# Side-chain swaps in a minibinder against RlmB

The target was the 23S rRNA (guanosine-2'-O-)-methyltransferase RlmB from Pseudomonadota.

Target sequence: MKSKMIFGFHAVTSRIRHEASSVDEIYVDAERRDRRMLDLLHAAKEANVRIIQADDQRLAAMVGTRRHQGVVAKAAALSLARTLDELLDAVVGPPLLLILDGITDPHNLGACLRVADGAGAHAVIAPKDRAVGLNATAMKVSSGASDTVPYITVTNLARTMRDLKERGVWIIGTSDDAEKGLYEGDFTGPTALVMGSEGEGMRRLTRETCDVLVNIPMFGSVESLNVSVASGVCLYEARRQRLPK

Starting binder: QTLYEALQEHKDELDILELAAEEFKVDLDYAIEKGKFSKKTFNQDLSDFLTALARVKAAAEKVLAN

Predicted structure:
């Protein structure tokens, strides 16, 4: 099992609260005594996580940035579902999946993981050849969602999408030129939502592999939304449809 | 590299080759249908396909060497 360095109050606290046994140790800035640090230290002590004091320079060297907020954790990679088959076999109820085609900015990946967690999506899927890895920046931006939402990278996205369809998952792509609006879509059954990059959109093969395309209705002068915002709008519409009543 | 690892690499490189071939075909069919040829897109798709093919050959050679 390979260890990773994660940093920032939200990411480290979330890891301790949800998977404390995966945390080997945390490194904390001895000079910080604010409420966030005290709350984190209490959570770590309750979970028997080893606490090591380190100065700002040592923390920055561990994670390659000075934006660590005074806390770094050395933790095992979580035992989230590694394959789509493992994920789908474990899901109770209709799956809700997010597919990202062409997201290479770790800030956008982290934000997408965060909205996927918030909406209760079961996984985020991306093609290895057009995806950023789940690095320390993406994990920090995800605010702990990288520990709860599987990020599954695949070698052939089109084949993966066809496999999902064979398992009864309806694949809905987003495109500004689609005729059908988002709110006309049915997201109550097994569903995967596909987002493309902001500049280039989905690859043509990805677009052609979707079952249906929808647009997000736009009422102002801007022509598109940031990918994480668009993901949130679509995923929360799916969640709204799945709420009781 | 173990035999299992070589077999997995071979399967992975076949998956990549399949993707590259499909992307090339879809983009070419679109160009023909719409009458819109992009030399940049063609060169990228061709390069991706040839790279993937070379990797399949290399991976298969590792399997056969075991």
């Amino acid at each position: 099992m390979k260890s990773k360095m994660i940093f920032g109050f939200h990411a480290v606290t979330s890891r301790i609260r949800h998977e404390a046994s995966s945390v080997d140790e945390i490194y904390v800035d001895a000079e910080r005594r604010d409420r966030r640090m005290l709350d984190l230290l209490h959570a770590a002590k309750e979970a028997n996580v080893r606490i090591i004091q380190a100065d700002d320079q040592r923390l920055a060297a561990m994670v390659g940035t000075r934006r660590h907020q005074g806390v770094v954790a050395k933790a095992a990679a979580l035992s989230l579902a590694r394959t789509l088959d493992e994920l789908l076999d474990a899901v109770v109820g209709p799956p809700l999946l997010l597919i990202l085609d062409g997201i290479t900015d770790p800030h956008n990946l982290g934000a997408c993981l965060r909205v996927a967690d918030g909406a209760g999506a079961h996984a985020v899927i991306a093609p290895k050849d057009r995806a950023v890895g789940l690095n320390a920046t993406a994990m920090k931006v995800s605010s702990g969602a990288s520990d709860t939402v599987p990020y599954i990278t695949v070698t052939n996205l089109a084949r993966t999408m066809r496999d999902l369809k064979e398992r009864g998952v309806w694949i809905i792509g987003t495109s500004d030129d689609a005729e059908k609006g988002l709110y006309e879509g049915d997201f109550t059954g097994p569903t995967a939502l596909v987002m493309g990059s902001e500049g280039e959109g989905m690859r043509r093969l990805t677009r052609e592999t979707c079952d249906v395309l929808v647009n997000i209705p736009m009422f102002g002068s801007v022509e598109s939304l940031n990918v994480s915002v668009a993901s949130g709008v679509c995923l929360y519409e799916a969640r709204r449809q799945r709420l009781p009543k | 590299q173990t035999l299992y690892e070589a077999l997995q690499e071979h399967k992975d490189e076949l998956d990549i080759l399949e993707l590259a071939a499909e992307e090339f075909k879809v983009d070419l069919d679109y160009a023909i249908e719409k009458g819109k040829f992009s030399k940049k897109t063609f060169n990228q798709d061709l390069s991706d396909f040839l790279t993937a093919l070379a990797r399949v050959k290399a991976a298969a050679e590792k399997v056969l060497a075991n």

Every structure and binding outcome here came from prediction, and none was measured.

## The middle of the binder's first helix

The first mutant swapped binder Val26 to Ser. The valine had rested against target Arg204 and Leu205. The call for this swap was that predicted binding went down. No reliable bound arrangement emerged, so there were no new contacts to inspect, but a small polar serine probably covered that patch less well than valine.

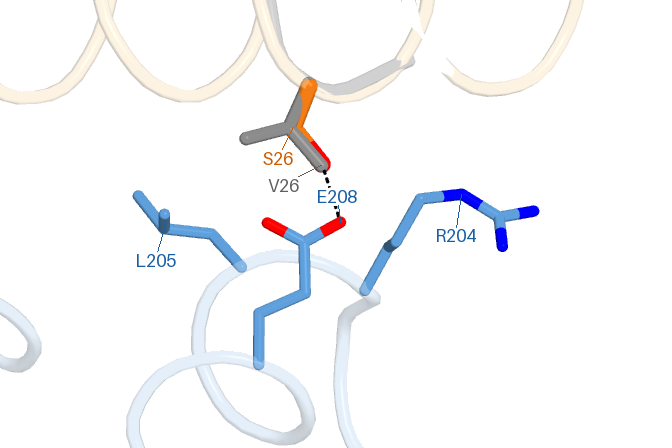
Val26 to Ser, with the old side chain in gray, the new one in orange, and target Arg204, Leu205 and Glu208 in blue. The close-ups each come from a single predicted structure, whose polar contacts are dashed; the text follows the consensus of the predictions, so the two can differ.

Next came binder Leu19 to Glu, at a position that had touched only target Asn156. Under this swap, the modelled interface became much stronger, and the mutant took over as the incumbent, the best design so far. Glu19 lay against target Asn156 and Leu157 and hydrogen-bonded to the backbone of Leu157 and Ala158. Those two residues begin a target helix, where exposed backbone NH groups suit a carboxylate. That fit probably outweighed the loss of two salt bridges, from binder Glu18 to target Arg162 and from binder Glu23 to target Arg203.

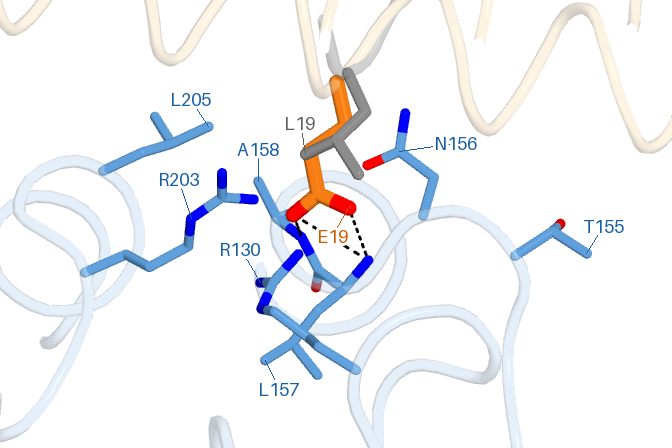
Leu19 to Glu, near target Arg130, Asn156, Leu157 and Ala158.

Binder Glu23 to Asn altered a residue that leaned on target Arg203 and Leu205 and hydrogen-bonded to the Leu205 backbone. The swap left the design a stronger predicted binder and was carried forward. Asn23 touched the same two residues without the hydrogen bond, so the contacts did not explain the gain. A shorter, neutral polar group may simply have been easier to accommodate.

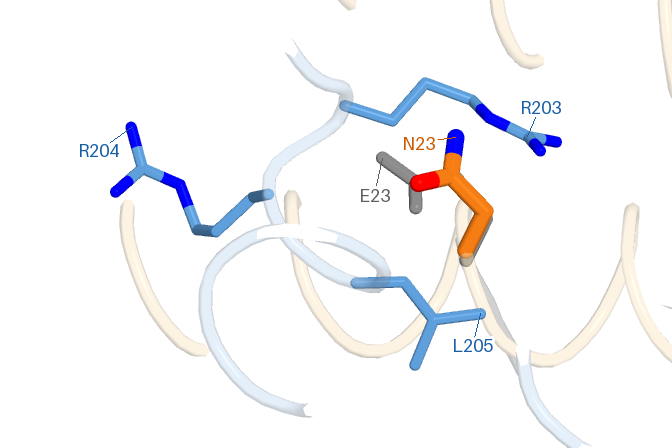
Glu23 to Asn, beside target Arg203, Arg204 and Leu205.

The following mutant took binder Asn23 to Leu, replacing the amide that sat against target Arg203 and Leu205. With leucine in place, computed binding was much weaker than for the incumbent. Leu23 kept both neighbors, and binder Glu18 gained a salt bridge to target Arg159, neither of which accounted for the drop. One possibility was that a site so near the target backbone needed a polar group.

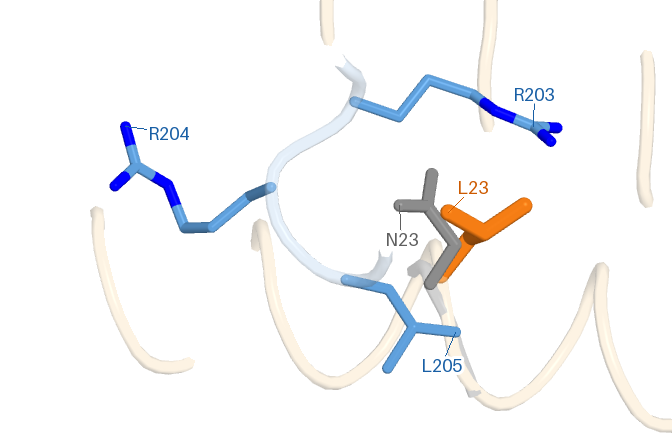
Asn23 to Leu, with target Arg203, Arg204 and Leu205.

## Along the face that meets target Thr155 and Leu205

One mutant combined binder Ile16 to Phe with Val26 to Ile. Ile16 had contacted target Asp129 and Thr155, sharing a backbone-to-backbone hydrogen bond with the latter, while Val26 lay on target Arg204 and Leu205. Judged against the incumbent, the pair conferred greatly diminished predicted binding. Phe16 additionally reached target Lys128 and Ile26 reached target Glu208, but binder Asp48 lost its salt bridge to target Arg130. The added bulk may have disturbed the fit, though this mutant could not assign the blame to either swap.

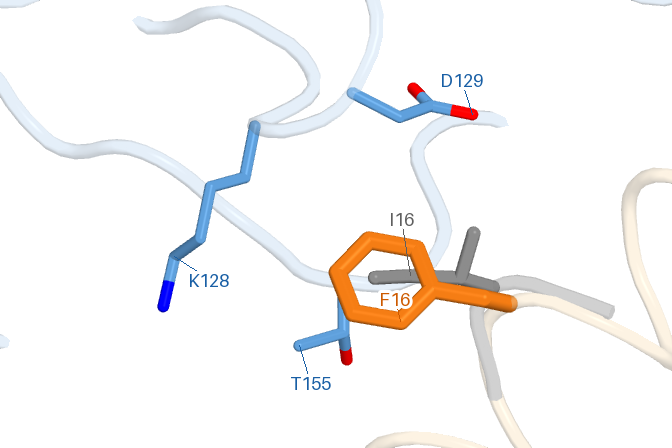
Ile16 to Phe from the double mutant, with target Lys128, Asp129 and Thr155.

Another pair was binder Glu19 to Val with Asn23 to Asp. In the incumbent, Glu19 held the backbone of target Leu157 and Ala158 and formed a salt bridge with target Arg203, while Asn23 touched target Arg203 and Leu205. For the complex, this was predicted to be a strongly affinity-reducing change. The binder could not be placed with confidence. Losing the carboxylate at the start of the target helix was a plausible cause, although the new charge at position 23 could also have contributed.

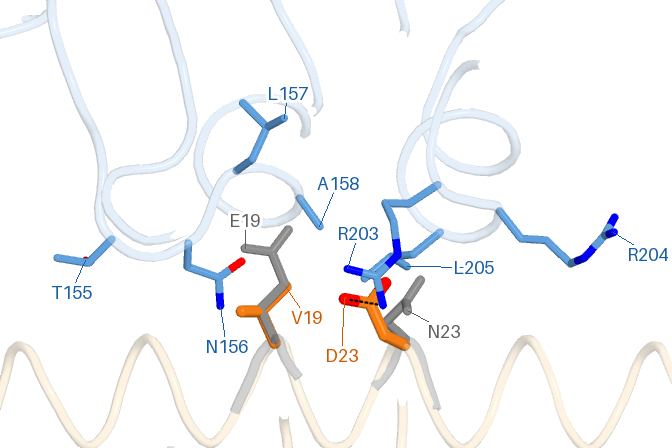
Glu19 to Val and Asn23 to Asp, with target Asn156, Leu157, Ala158, Arg203 and Leu205.

Binder Asp15 to Trp replaced a residue that hydrogen-bonded to target Thr155, formed a salt bridge with target Arg159, and bonded through its own backbone to target Asn156. Here the prediction was that binding fell sharply. Trp15 lay against all three and kept the backbone bond, but the Thr155 hydrogen bond and the salt bridge were gone. Aromatic packing was apparently a poor substitute for those polar links.

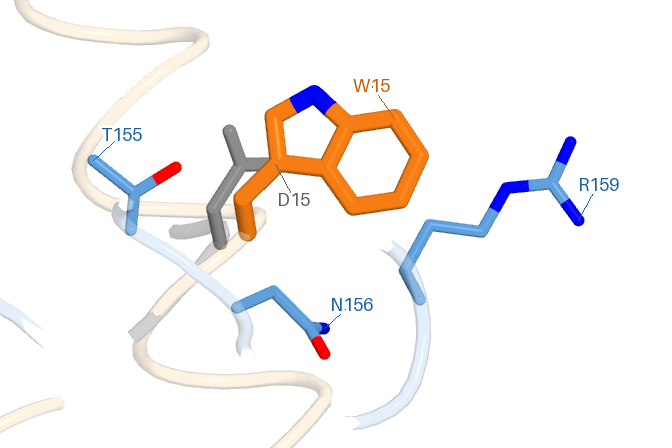
Asp15 to Trp, against target Thr155, Asn156 and Arg159.

## The rim of the interface and beyond

Binder His10 to Leu and Ser47 to Asn came together, one in the first helix and one in the second. Neither old residue had any consistent contact with the target. Under these swaps, the predicted interface became stronger, and both joined the incumbent.

The new residues made no lasting contact either, but interactions changed elsewhere. Binder Glu19 gained a salt bridge to target Arg130, binder Asp48 switched from Arg130 to target Arg203, and binder Asn23 gained a hydrogen bond to the target Leu205 backbone. The benefit was presumably indirect, perhaps a small adjustment in how the helices sat, and neither swap could be credited alone.

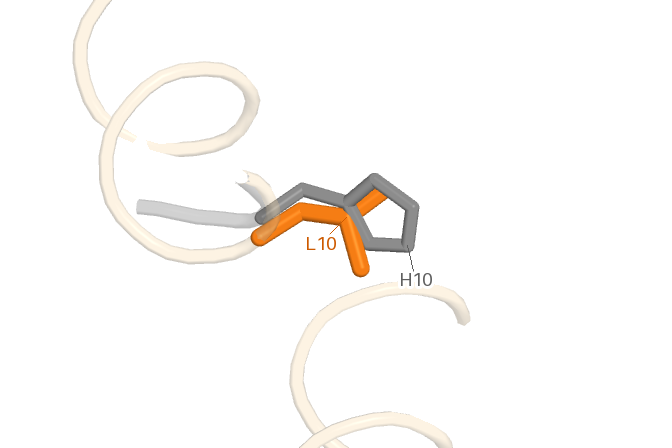
His10 to Leu, with no target residue near enough to be drawn.

Binder Glu18 to Trp changed a side chain that only grazed target Asn156 and Arg159. It left the design a much weaker binder in the prediction. Trp18 just brushed Asn156, binder Glu19 lost its bridge to target Arg130, and binder Asp48 moved from target Arg203 back to Arg130. The direct contacts explained little, though removing a negative charge near an arginine-rich surface may have mattered.

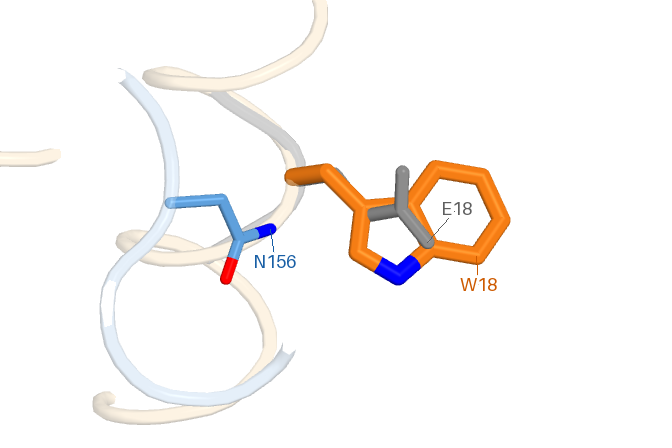
Glu18 to Trp near target Asn156, with the old binder laid onto the new pose.

## Around target Thr155 to Arg159

Binder Glu19 to Leu restored the starting residue. The glutamate had been bonded to target Arg130 and to the backbone of target Leu157 and Ala158. With leucine back, expected binding was far weaker than for the incumbent. Leu19 touched only target Asn156 and the binder shifted, losing the backbone hydrogen bonds from its Asp15 to Asn156 and from its Ile16 to target Thr155. This suggested that Glu19 also held its neighbors in register.

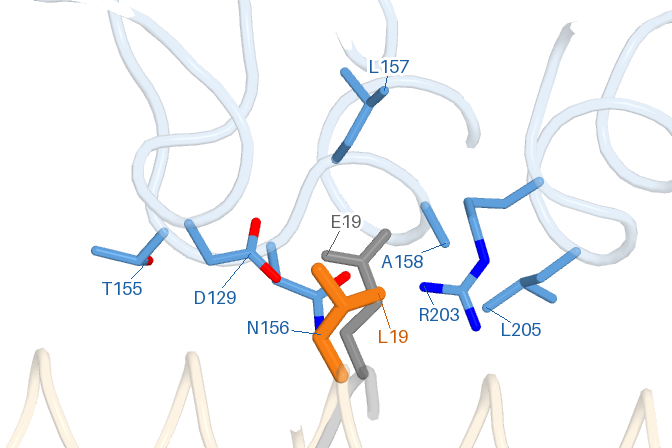
Glu19 to Leu, with target Asp129, Thr155, Asn156, Leu157 and Ala158.

Binder Asp15 to Val was then paired with Glu18 to Met. Asp15 had made polar links to target Thr155, Asn156 and Arg159, whereas Glu18 only skimmed the last two. Relative to the incumbent, the pair gave greatly diminished computed binding, and no trustworthy pose was found. Stripping two acids from beside target Arg159 was a likely reason, but their contributions could not be separated.

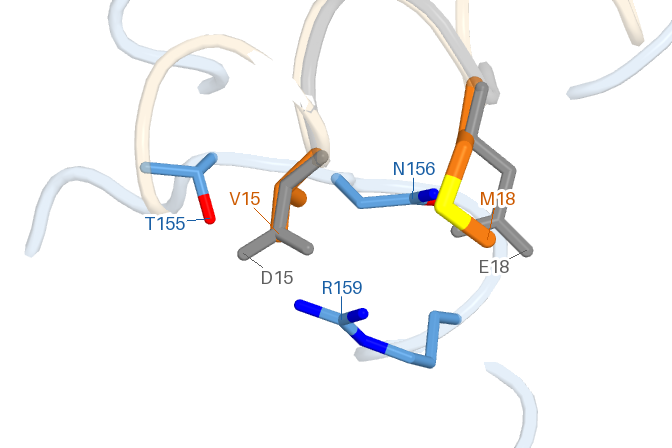
Asp15 to Val and Glu18 to Met, laid onto the earlier design's pose, with target Thr155, Asn156 and Arg159.

Binder Ile16 to Phe was also tried alone, replacing the side chain that nestled against target Asp129 and Thr155. In the modelled complex, this was an affinity-reducing change. The ring again reached target Lys128, but the backbone of binder Asp15 lost its hydrogen bond to target Asn156. The larger residue seemed to gain its extra contact at the expense of the fit next door.

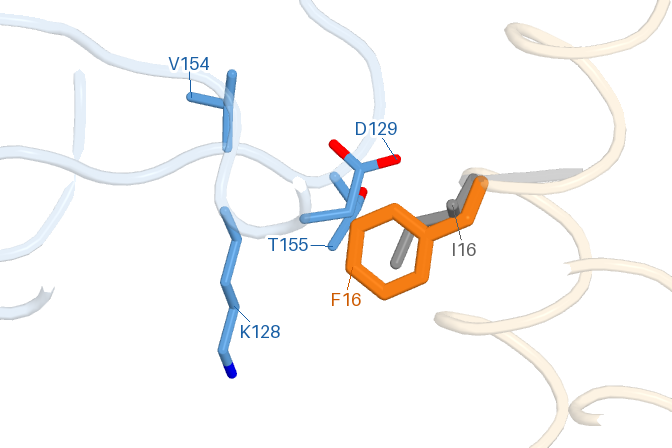
Ile16 to Phe, among target Lys128, Asp129, Val154 and Thr155.

## The ends and center of the contact strip

Binder Tyr30 to Arg replaced a ring that lay against target Arg204. The computed call was that binding dropped steeply. Arg30 still touched Arg204, bringing two positive charges together. Binder Gln44 gained a hydrogen bond to target Glu200, but the bridges from binder Glu19 to target Arg130 and from binder Asp48 to target Arg203 disappeared. Repulsion, perhaps with the loss of aromatic packing, was the likely cause.

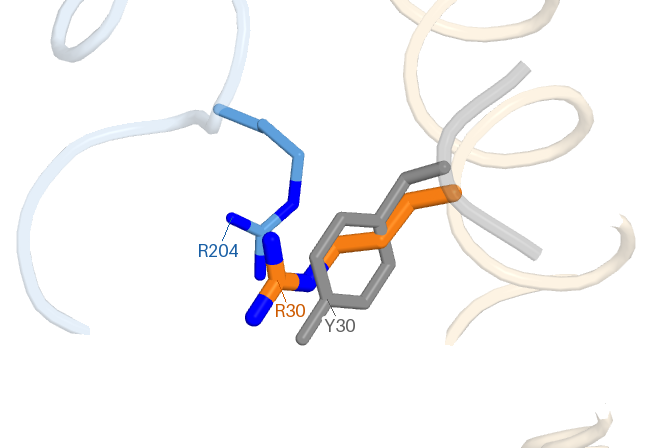
Tyr30 to Arg, next to target Arg204.

Binder Asp27 to Glu lengthened the acid that formed a salt bridge with target Arg204. Under this swap, the interface was predicted to weaken. Glu27 kept the bridge and added packing against Arg204, yet binder Glu19 and Asp48 lost their respective bridges to target Arg130 and Arg203. The extra methylene may have nudged the binder away from those partners.

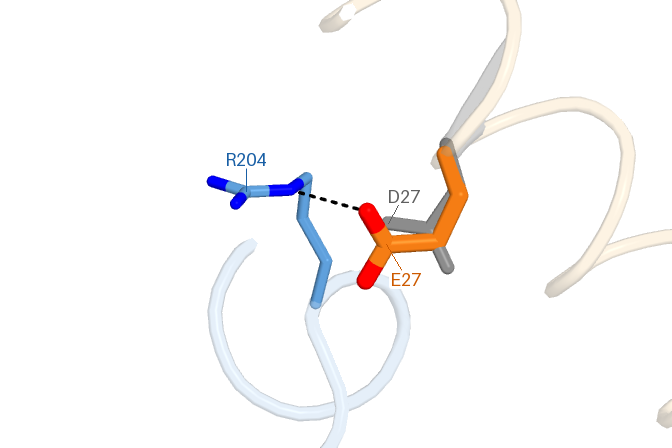
Asp27 to Glu, facing target Arg204.

Binder Asp12 to Thr changed a residue resting on target Thr155. The swap left a weaker predicted binder. Thr12 touched the same residue, so the contacts offered no explanation, though the lost negative charge may have counted at longer range.

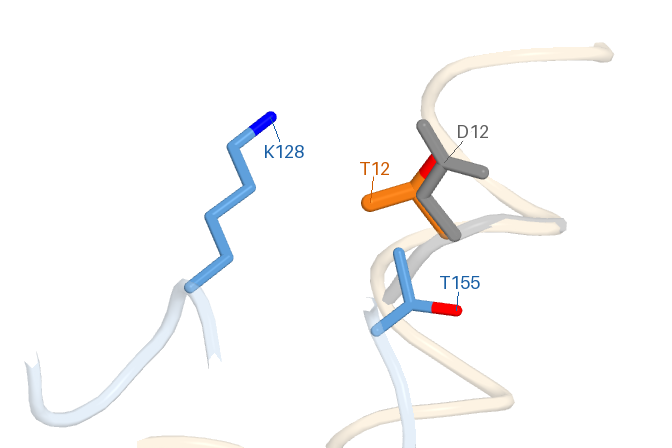
Asp12 to Thr, with target Lys128 and Thr155.

Binder Glu19 to Lys reversed the charge that engaged target Arg130 and the backbone of Leu157 and Ala158, and that also sat close to target Asp129. With lysine in place, predicted binding was far weaker than for the incumbent, and the complex had no dependable pose. Lysine cannot accept hydrogen bonds from backbone NH groups through its charged amine, and it was probably repelled by the nearby arginines.

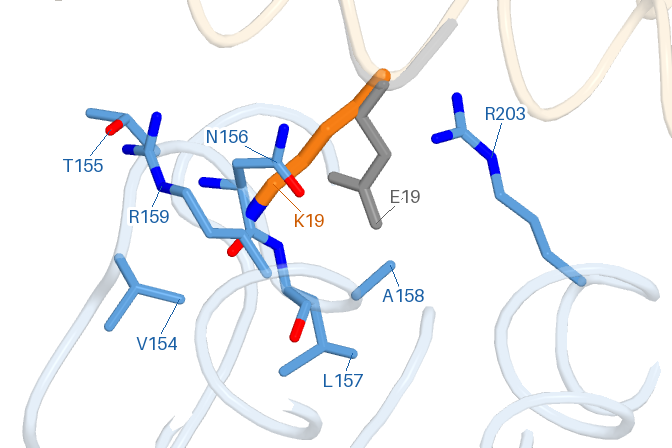
Glu19 to Lys, laid onto the earlier design's pose, with target Asn156, Leu157, Ala158, Arg159 and Arg203.

## The whole interface

The best design carried Leu19 to Glu, Glu23 to Asn, His10 to Leu and Ser47 to Asn. It was predicted to bind far better than the start, with a confidently modelled interface.

Final binder: QTLYEALQELKDELDILEEAAENFKVDLDYAIEKGKFSKKTFNQDLNDFLTALARVKAAAEKVLAN

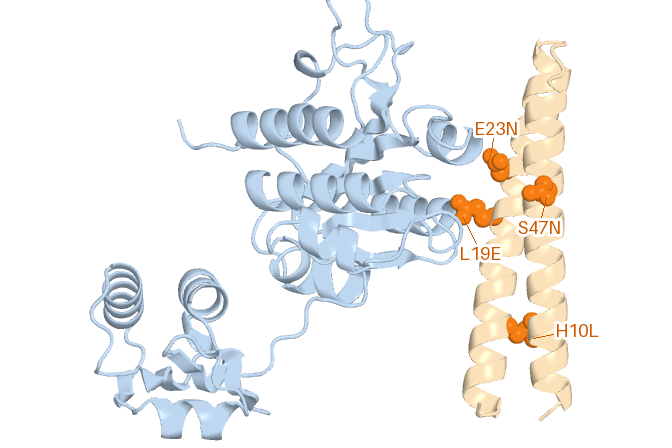
The final complex, with the target in pale blue, the binder in pale orange, and the side chains that differ from the start as orange spheres.

The predictions most clearly favored glutamate at binder position 19, where it could accept hydrogen bonds from the backbone of target Leu157 and Ala158 and pair with target Arg130. Nearby, they favored binder Asp15 for polar links to target Thr155 and Arg159, isoleucine over phenylalanine at 16, and retaining the acids at 12 and 18.

Against target Arg203 to Leu205, the preferred binder residues were a small, neutral polar Asn23, a compact hydrophobic Val26, a short acidic Asp27 and an aromatic Tyr30. Binder Glu22 and Asp48 paired with target Arg162 and Arg203, although neither was varied. Binder Leu10 and Asn47 were favored as a pair despite making no steady contact.

The predictions argued against hydrophobic replacements at binder positions 15, 19 and 23, large aromatics at 16 and 18, and positive charge at 19 or 30. Overall, they favored an acidic helical face whose side chains matched the reach of this target's arginines and exposed backbone.